Side-chain requirements for a minibinder against an archaeal AbiEii-family toxin

The site considered here, on an archaeal nucleotidyl transferase of the AbiEii/AbiGii toxin family, poses a problem of mixed chemistry. Nonpolar side chains lie among acidic and basic ones, and much of the surface is loop, with exposed backbone groups. A binder must cover the nonpolar parts while compensating the polar groups for the water it displaces.

The target sequence is: MLTRKQIEKIALKNRVPLFTQERDYVQAVYLSLLYSKTIGLIFKGGTCLRIAYSSPRYSEDLDFNSDLDEDEAYKTLETAAKELEYFGIRAQIRNKRMSRSGFGFALSYMGPLYEGRDITKGMVRIDVSLRGENLSEERVMVRTEYDDVKTFVISAASLDHIFAEKVRALLVRGMARDLYDLWFLLERGVKPDIELINSKLALYDKSYSSEEMSERIAQLEKGWSKDLMPLLGVVIPYEVAAKRVVDGMMTGV

The starting design, a 67-residue minibinder that meets the target with two helices, is: MKKKMTPKEKRESFEYELLNIIWRHASMSRFAIRFGDSLGDGIDQVEKLTREFLFMLKKLLEKYRSM

This is the structural model for those sequences.
Amino acid sequence: MLTRKQIEKIALKNRVPLFTQERDYVQAVYLSLLYSKTIGLIFKGGTCLRIAYSSPRYSEDLDFNSDLDEDEAYKTLETAAKELEYFGIRAQIRNKRMSRSGFGFALSYMGPLYEGRDITKGMVRIDVSLRGENLSEERVMVRTEYDDVKTFVISAASLDHIFAEKVRALLVRGMARDLYDLWFLLERGVKPDIELINSKLALYDKSYSSEEMSERIAQLEKGWSKDLMPLLGVVIPYEVAAKRVVDGMMTGV
Amino acid sequence: MKKKMTPKEKRESFEYELLNIIWRHASMSRFAIRFGDSLGDGIDQVEKLTREFLFMLKKLLEKYRSM
Repeated sequence: MLTRKQIEKIALKNRVPLFTQERDYVQAVYLSLLYSKTIGLIFKGGTCLRIAYSSPRYSEDLDFNSDLDEDEAYKTLETAAKELEYFGIRAQIRNKRMSRSGFGFALSYMGPLYEGRDITKGMVRIDVSLRGENLSEERVMVRTEYDDVKTFVISAASLDHIFAEKVRALLVRGMARDLYDLWFLLERGVKPDIELINSKLALYDKSYSSEEMSERIAQLEKGWSKDLMPLLGVVIPYEVAAKRVVDGMMTGV
Repeated sequence: MKKKMTPKEKRESFEYELLNIIWRHASMSRFAIRFGDSLGDGIDQVEKLTREFLFMLKKLLEKYRSM
């Protein structure tokens, strides 16, 4: 386990809160342990952009798709959580929820910043979708800035699928981080796939509307810097992200 | 303990530590509400986290008063 001083040095360099850097560290350790056991979990979402695709934005959750049996998927995730202790990180699974389409739980951890009080614990939400979606995936080699985490290989959802899911997230929940992630993906050369986007929206009885998209983006201006400040060291201007995403969705290139 | 902080360095160090415990309190309180039960256990956990935050704040003030 990295020391408190080592986490402090990294967080200062990255210009983020200590607890944000600690969580990114625990996520990296956890993923290294998880993917030493299985490739049957397809990593996705904002933390996948962070860890697999070099997004500068920190994220709170670990999101996966899997075709594994529910009990097999959960047992693998539970085993990786217990193995955090090999790094000196004590962790507990809390608030397990099961449904026909998947499961989720909170991983409570005592990391480098733990001082014996509950406020010094950390939390990561883990969600697994078992819907049997055909996701394009790729093997990604992960290198981290943490000296005790060796290079490891993950199974990551393709950027096209992550983009489509972020369009759905922006239209359904409308968070600044969703607009930021779409901007990041367009800057990496991802091209919107309207048919894939509509397939993701159909789960919510929706289809893509550029007018609805523009309205959702406009609603994010007021809170933009405030909502992103704890997740990013340097926040790009709202106008840059909004214009790029509006233009990118309209041209489709 | 070889060098003392300048007044500017002391202020910047205090502000950084203060902001970190404020953000940690806010983050943990959000989790307590999201994962608490429907009968208000999340609110009881937020109250506990707030007492712990106030304790950490008092210790931080004492640390920088004595430097």

All structures and binding effects described here are computational estimates and would need to be confirmed by experiment. Each round alters the current lead, the best design up to that point, and is judged against it. Changes are always to the binder, and target residues are identified as such.

Round 1. Following H25W/M56A, the complex shows impaired predicted binding. In the starting design, H25 on helix 1 and M56 on helix 2 both rest against target I119, and M56 also reaches target T120. The variant cannot be placed reliably on the target. Tryptophan may crowd this loop while alanine leaves it poorly covered, but the effects cannot be separated. The starting design remains the current lead.

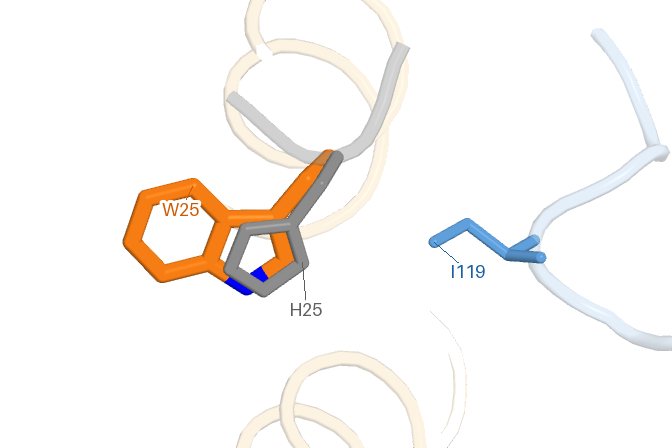
H25W beside target I119, with the old side chain in gray, the new one in orange and the target residue in blue. Dashes in these pictures mark polar contacts in a single prediction; the description keeps to bonds found in a majority of the models.

Round 2. Predicted affinity following N20F/R30K decreases relative to the current lead. On helix 1, N20 lies against target P17 and L18 and hydrogen-bonds to the L18 backbone, while R30 forms a salt bridge with target E60. No dependable binding geometry emerges for the variant. Lysine keeps its charge, whereas the phenylalanine side chain cannot make the hydrogen bond, which suggests, without proving, a cost at position 20.

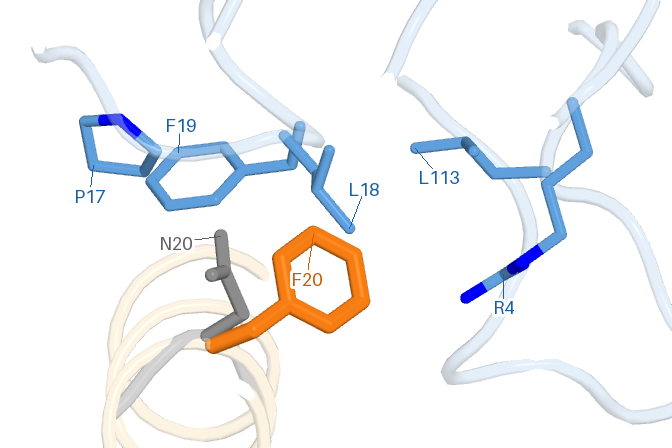
N20F, superimposed on the earlier pose, near target P17, L18 and F19.

Round 3. The F35W variant is predicted to keep about the same affinity. F35, on helix 1, contacts target N95, A106 and R125 and has a backbone hydrogen bond to N95. Tryptophan only grazes target N95, R97 and R125. That this looser contact costs so little suggests that aromatic packing contributes little here. The change is not retained.

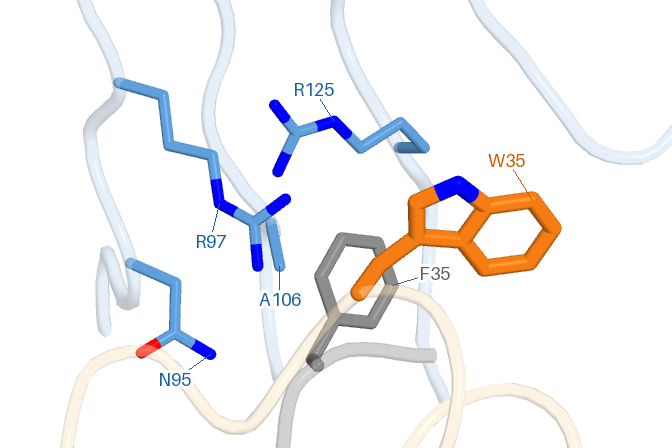
F35W with target N95, R97, A106 and R125.

Round 4. For modelled binding to the target, N20D/K59E is beneficial. Where asparagine hydrogen-bonds to the backbone of target L18, aspartate engages that of both L18 and F19, as suits a carboxylate facing backbone NH groups. On helix 2, K59 has no stable partner, whereas E59 pairs with target R117. Meanwhile, binder R24 loses its salt bridge to target E22 and its hydrogen bonds to the backbone of target I119 and T120. Either change could account for the net gain, and both pass into the current lead.

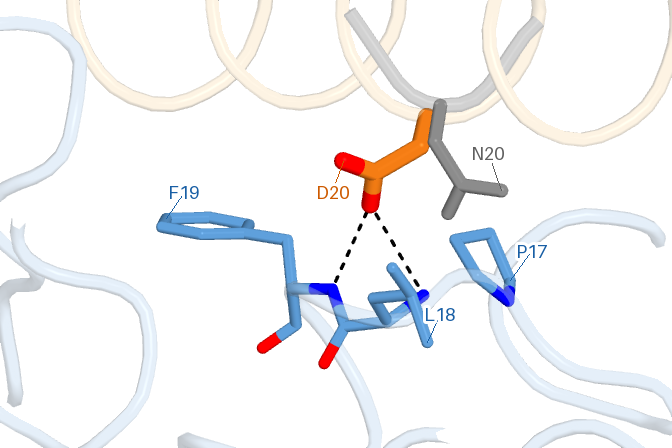
N20D with target P17, L18 and F19.

Round 5. With R24V/E52N introduced, computed affinity falls sharply. In the current lead, R24 on helix 1 lies against target F19 and I119. E52 on helix 2 runs along target R117 to I119 and hydrogen-bonds to the backbone of D118 and I119, despite the nearby negative charge of D118. The variant's position is uncertain, but both replacements are shorter and uncharged, and may fail to reach these partners. Neither is kept.

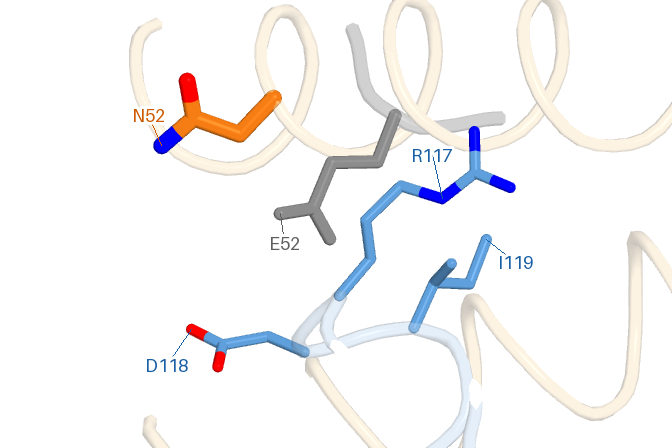
E52N, overlaid on the earlier pose, with target R117, D118 and I119.

Round 6. Following Y16T/W23Q, the complex is expected to bind less well. Both changes remove aromatic rings from helix 1: Y16 contacts target L18 and hydrogen-bonds to the backbone of target V16, and W23 sits against target P230. Aromatic faces pack well on proline and leucine, so lost nonpolar contact is a reasonable inference, although no trustworthy structure of the variant complex confirms it. The current lead stands.

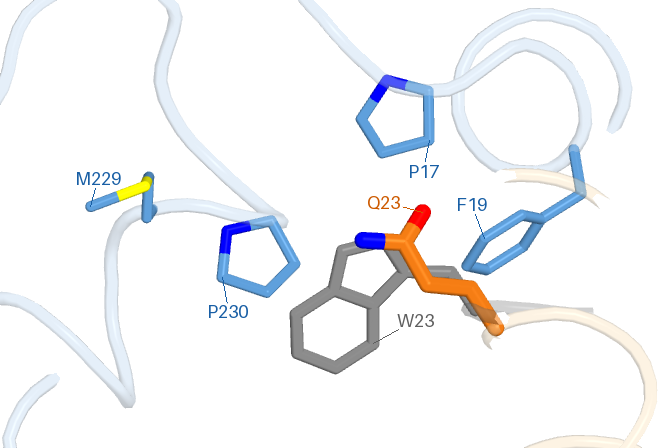
W23Q with target P17, F19, M229 and P230.

Round 7. Relative to the current lead, predicted affinity increases following F35E. Glutamate preserves the backbone hydrogen bond to target N95, touches target A106, and replaces ring packing against target R125 with a salt bridge. Binder M28 loses contact with target G122, and the pairing of binder E59 with target R117 lapses. Taken with the neutral tryptophan result, this suggests that the basic patch rewards complementary charge more than bulk. F35E is carried forward.

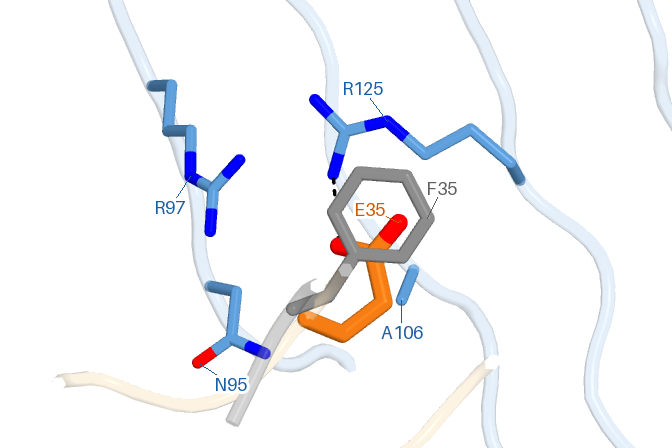
F35E with target N95, R97, A106 and R125.

Round 8. The D20F variant loses a great deal of predicted affinity. D20 touches target L18 and hydrogen-bonds to its backbone, and with phenylalanine there the binder has no well-defined placement. Unlike round 2, this comparison isolates position 20. A bulky ring probably deprives the loop backbone of a polar partner and may also crowd it. Aspartate stays.

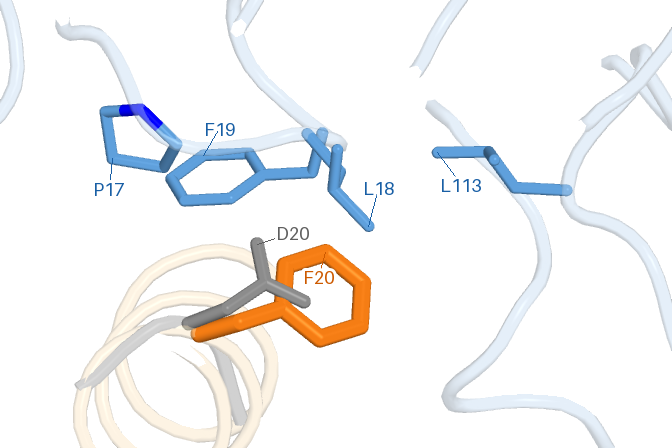
D20F, superimposed on the earlier pose, with target P17, L18, F19 and L113.

Round 9. For binding to the target, S27F is predicted to be beneficial. The small serine on helix 1 reaches only target F19, whereas phenylalanine spans target F19, E60 and M123. The ring appears to fill underused space between an aromatic side chain and a methionine, both favorable neighbors for it. S27F joins the current lead.

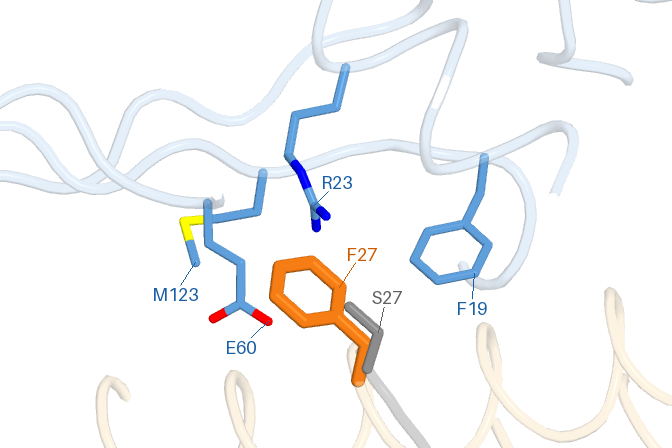
S27F with target F19, R23, E60 and M123.

Round 10. With K48Y introduced, modelled affinity falls. K48, on helix 2, both touches target D118 and forms a salt bridge with it, and tyrosine retains only the packing. Elsewhere, some packing contacts are gained and others lost, and binder E35 gives up a salt bridge that it makes with target R97 in the current lead. Lost charge pairing is the simplest explanation, and lysine is retained.

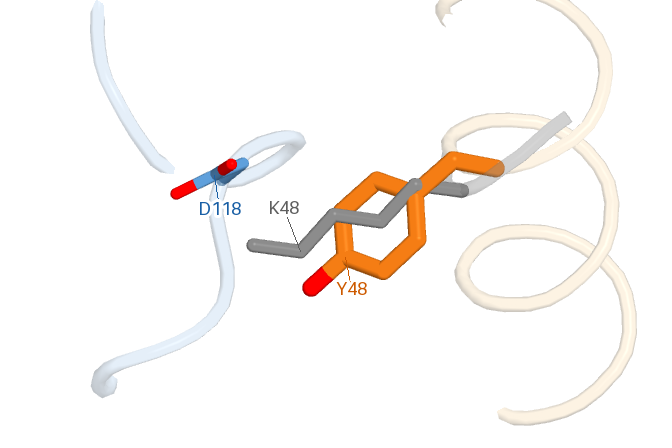
K48Y beside target D118.

Round 11. Following F27D/L49W, the complex shows severely impaired binding in the prediction. D27 still touches target F19 and gains a salt bridge with target R23, but it loses target M123 and brings a negative charge close to target E60. On helix 2, W49 contacts target D118 and I119 as leucine does, yet binder Q45 loses its hydrogen bond to the former and binder F53 its contact with the latter. Charge repulsion and crowding at the loop may both contribute. The pair is discarded.

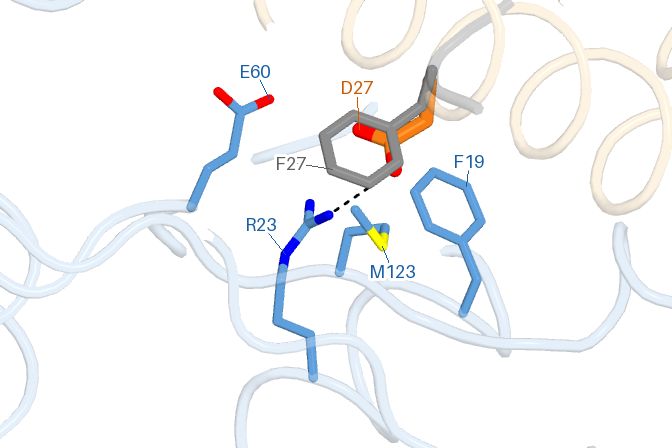
F27D with target F19, R23, E60 and M123.

Round 12. Computed affinity following R24I decreases steeply from that of the current lead. Here R24 lies against target F19, I119 and T120 and hydrogen-bonds to the backbone of target I119 and K121. The variant yields no reliable arrangement. Short, branched isoleucine has neither arginine's reach nor its side-chain hydrogen-bond donors, a deficit that would also fit the valine result in round 5. Arginine stays.

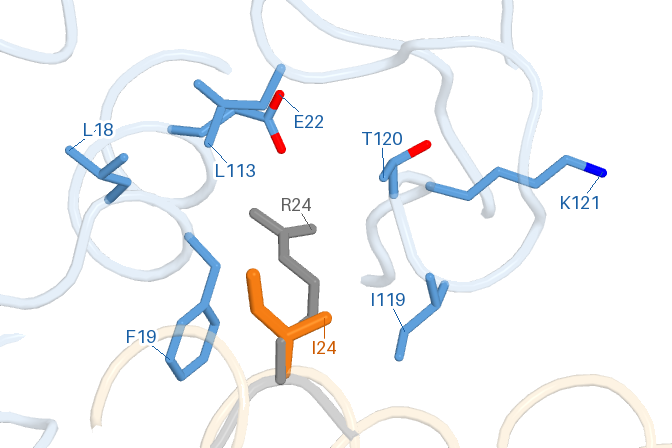
R24I, overlaid on the earlier pose, with target residues including F19, I119, T120 and K121.

Round 13. The R30K/F53P variant is expected to lose much of its affinity. R30 pairs with target E60 while lying near the like charge of target R177, and F53 contacts target I119. How the variant would sit is unresolved. Proline probably disrupts helix 2 as well as removing the ring. Lysine appears in both this pair and that of round 2, but never alone, so its own effect is unknown. Neither change is adopted.

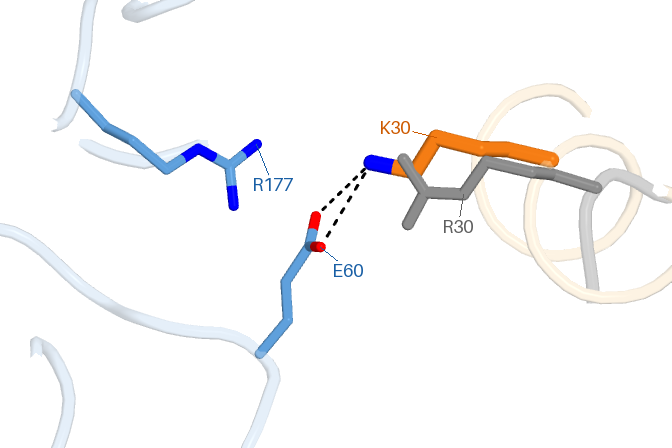
R30K with target E60 and R177.

Round 14. For predicted binding, D20T/E35S is strongly detrimental. In the current lead, D20 hydrogen-bonds to the backbone of target L18 and F19, and E35 forms salt bridges with target R97 and R125. New contacts cannot be assigned with confidence, but small neutral hydroxyl groups are presumably poor substitutes for these carboxylates. The share of each change is unknown, and both acids are kept.

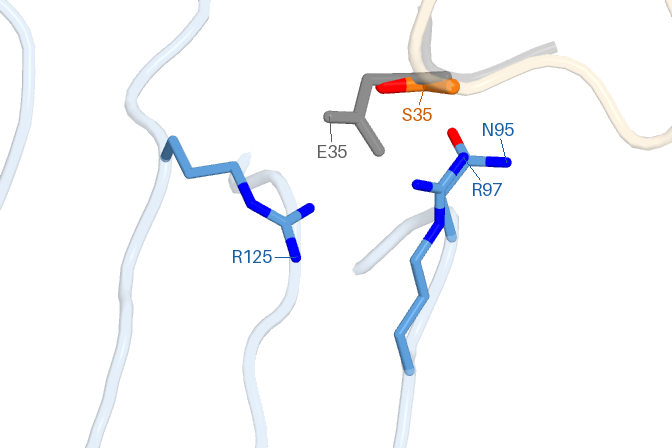
E35S with target N95, R97 and R125.

Round 15. With Y16W/F31L introduced, predicted affinity drops. Y16 nestles against target L12, V16, P17 and L18 and hydrogen-bonds to the V16 backbone, whereas tryptophan contacts only target R15. Further along helix 1, F31 touches target A106 and M123, and leucine keeps only M123. Binder R24, F27 and F53 also lose some packing. Displacement from the tyrosine's niche is a plausible cause, though not an isolated one, and the current lead is unchanged.

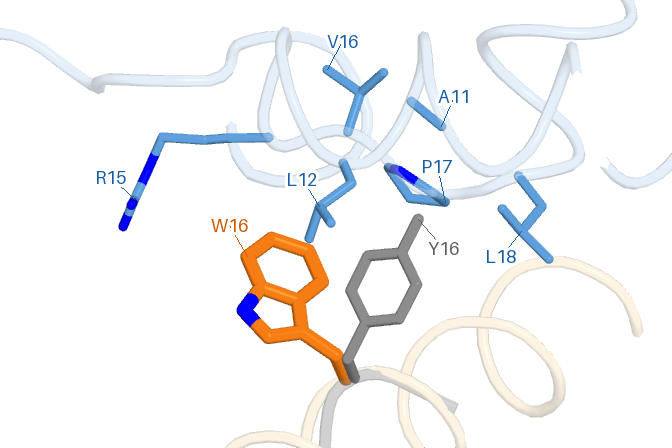
Y16W with target L12, R15, V16, P17 and L18.

Round 16. Following I21L/F31M, the modelled complex shows improved binding. I21, on helix 1, has no consistent target contact, and leucine only brushes target I119. M31 keeps target M123 but gives up target A106. Nearby, binder E35 gains packing against both while losing its backbone hydrogen bond to target N95, and binder M28 regains target G122. Binder R24 and M56 lose some packing. These mixed shifts do not clearly explain the gain, and both changes are carried forward together.

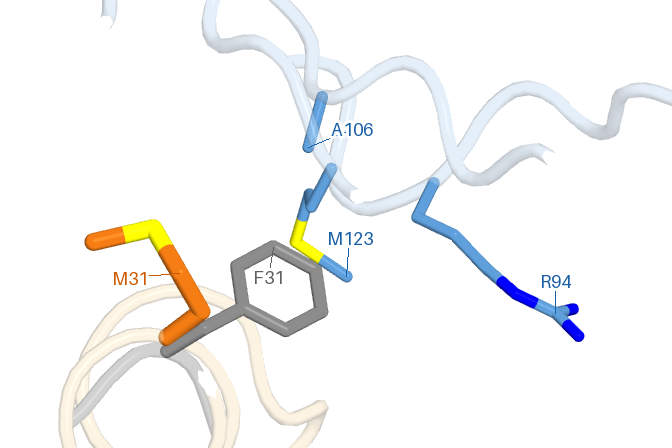
F31M with target R94, A106 and M123.

Round 17. Against the current lead, predicted affinity following F27Y/M28W decreases greatly. Tyrosine keeps target F19 and M123 but loses target E60. M28, on helix 1, touches target K121 and G122, and tryptophan adds target I119, M123 and a hydrogen bond to the K121 backbone. However, binder W23 loses target F19, and binder R24 loses target I119. The added bulk may make local contacts at the expense of the helix's overall fit. Neither change is kept.

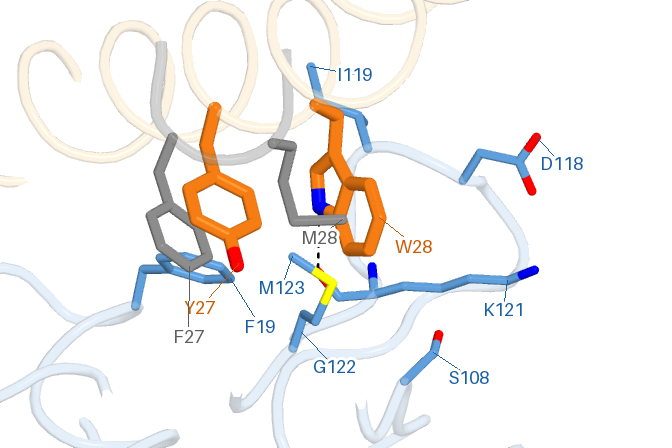
F27Y/M28W with target residues including F19, I119, K121, G122 and M123.

The best design overall is that of round 16. It carries N20D/I21L/S27F/F31M/F35E/K59E and is predicted to bind far better than the starting design, with a confidently modelled interface.

Its sequence is: MKKKMTPKEKRESFEYELLDLIWRHAFMSRMAIREGDSLGDGIDQVEKLTREFLFMLKELLEKYRSM

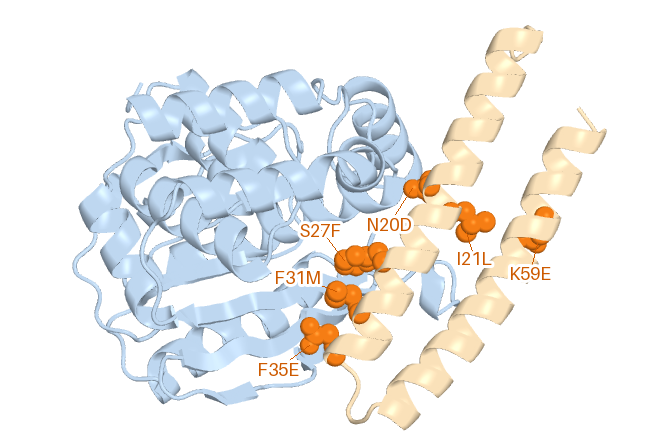
The whole final complex, with the target in pale blue, the binder in pale orange and side chains that differ from the start as orange spheres.

On helix 1, the predictions favor polar and nonpolar side chains matched to separate patches of the target. The clearest evidence, from single changes, supports aspartate at 20 for the backbone of target L18 and F19, a long arginine at 24 reaching target F19 and I119, phenylalanine at 27 between target F19 and M123, and glutamate at 35 beside target R125. Paired changes give less direct support to tyrosine at 16, tryptophan at 23, arginine at 30 opposite target E60, and leucine at 21 together with methionine at 31.

On helix 2, the favored design holds the target loop from R117 to T120. Lysine at 48 pairs with target D118 and is supported by a single change. Glutamate at 52 bonds to the loop backbone and nonpolar residues at 49, 53 and 56 cover the loop, although these are tested only in pairs.

The predictions disfavor an aromatic ring in place of the charged groups at 20 or 48, and a short branched residue at 24. With less certainty about the individual cause, they also argue against an acid at 27 near target E60, proline within helix 2, and tryptophan at 16, 25, 28 or 49. Added bulk appears useful where there is nonpolar space to fill, and costly where it displaces a well-matched polar contact.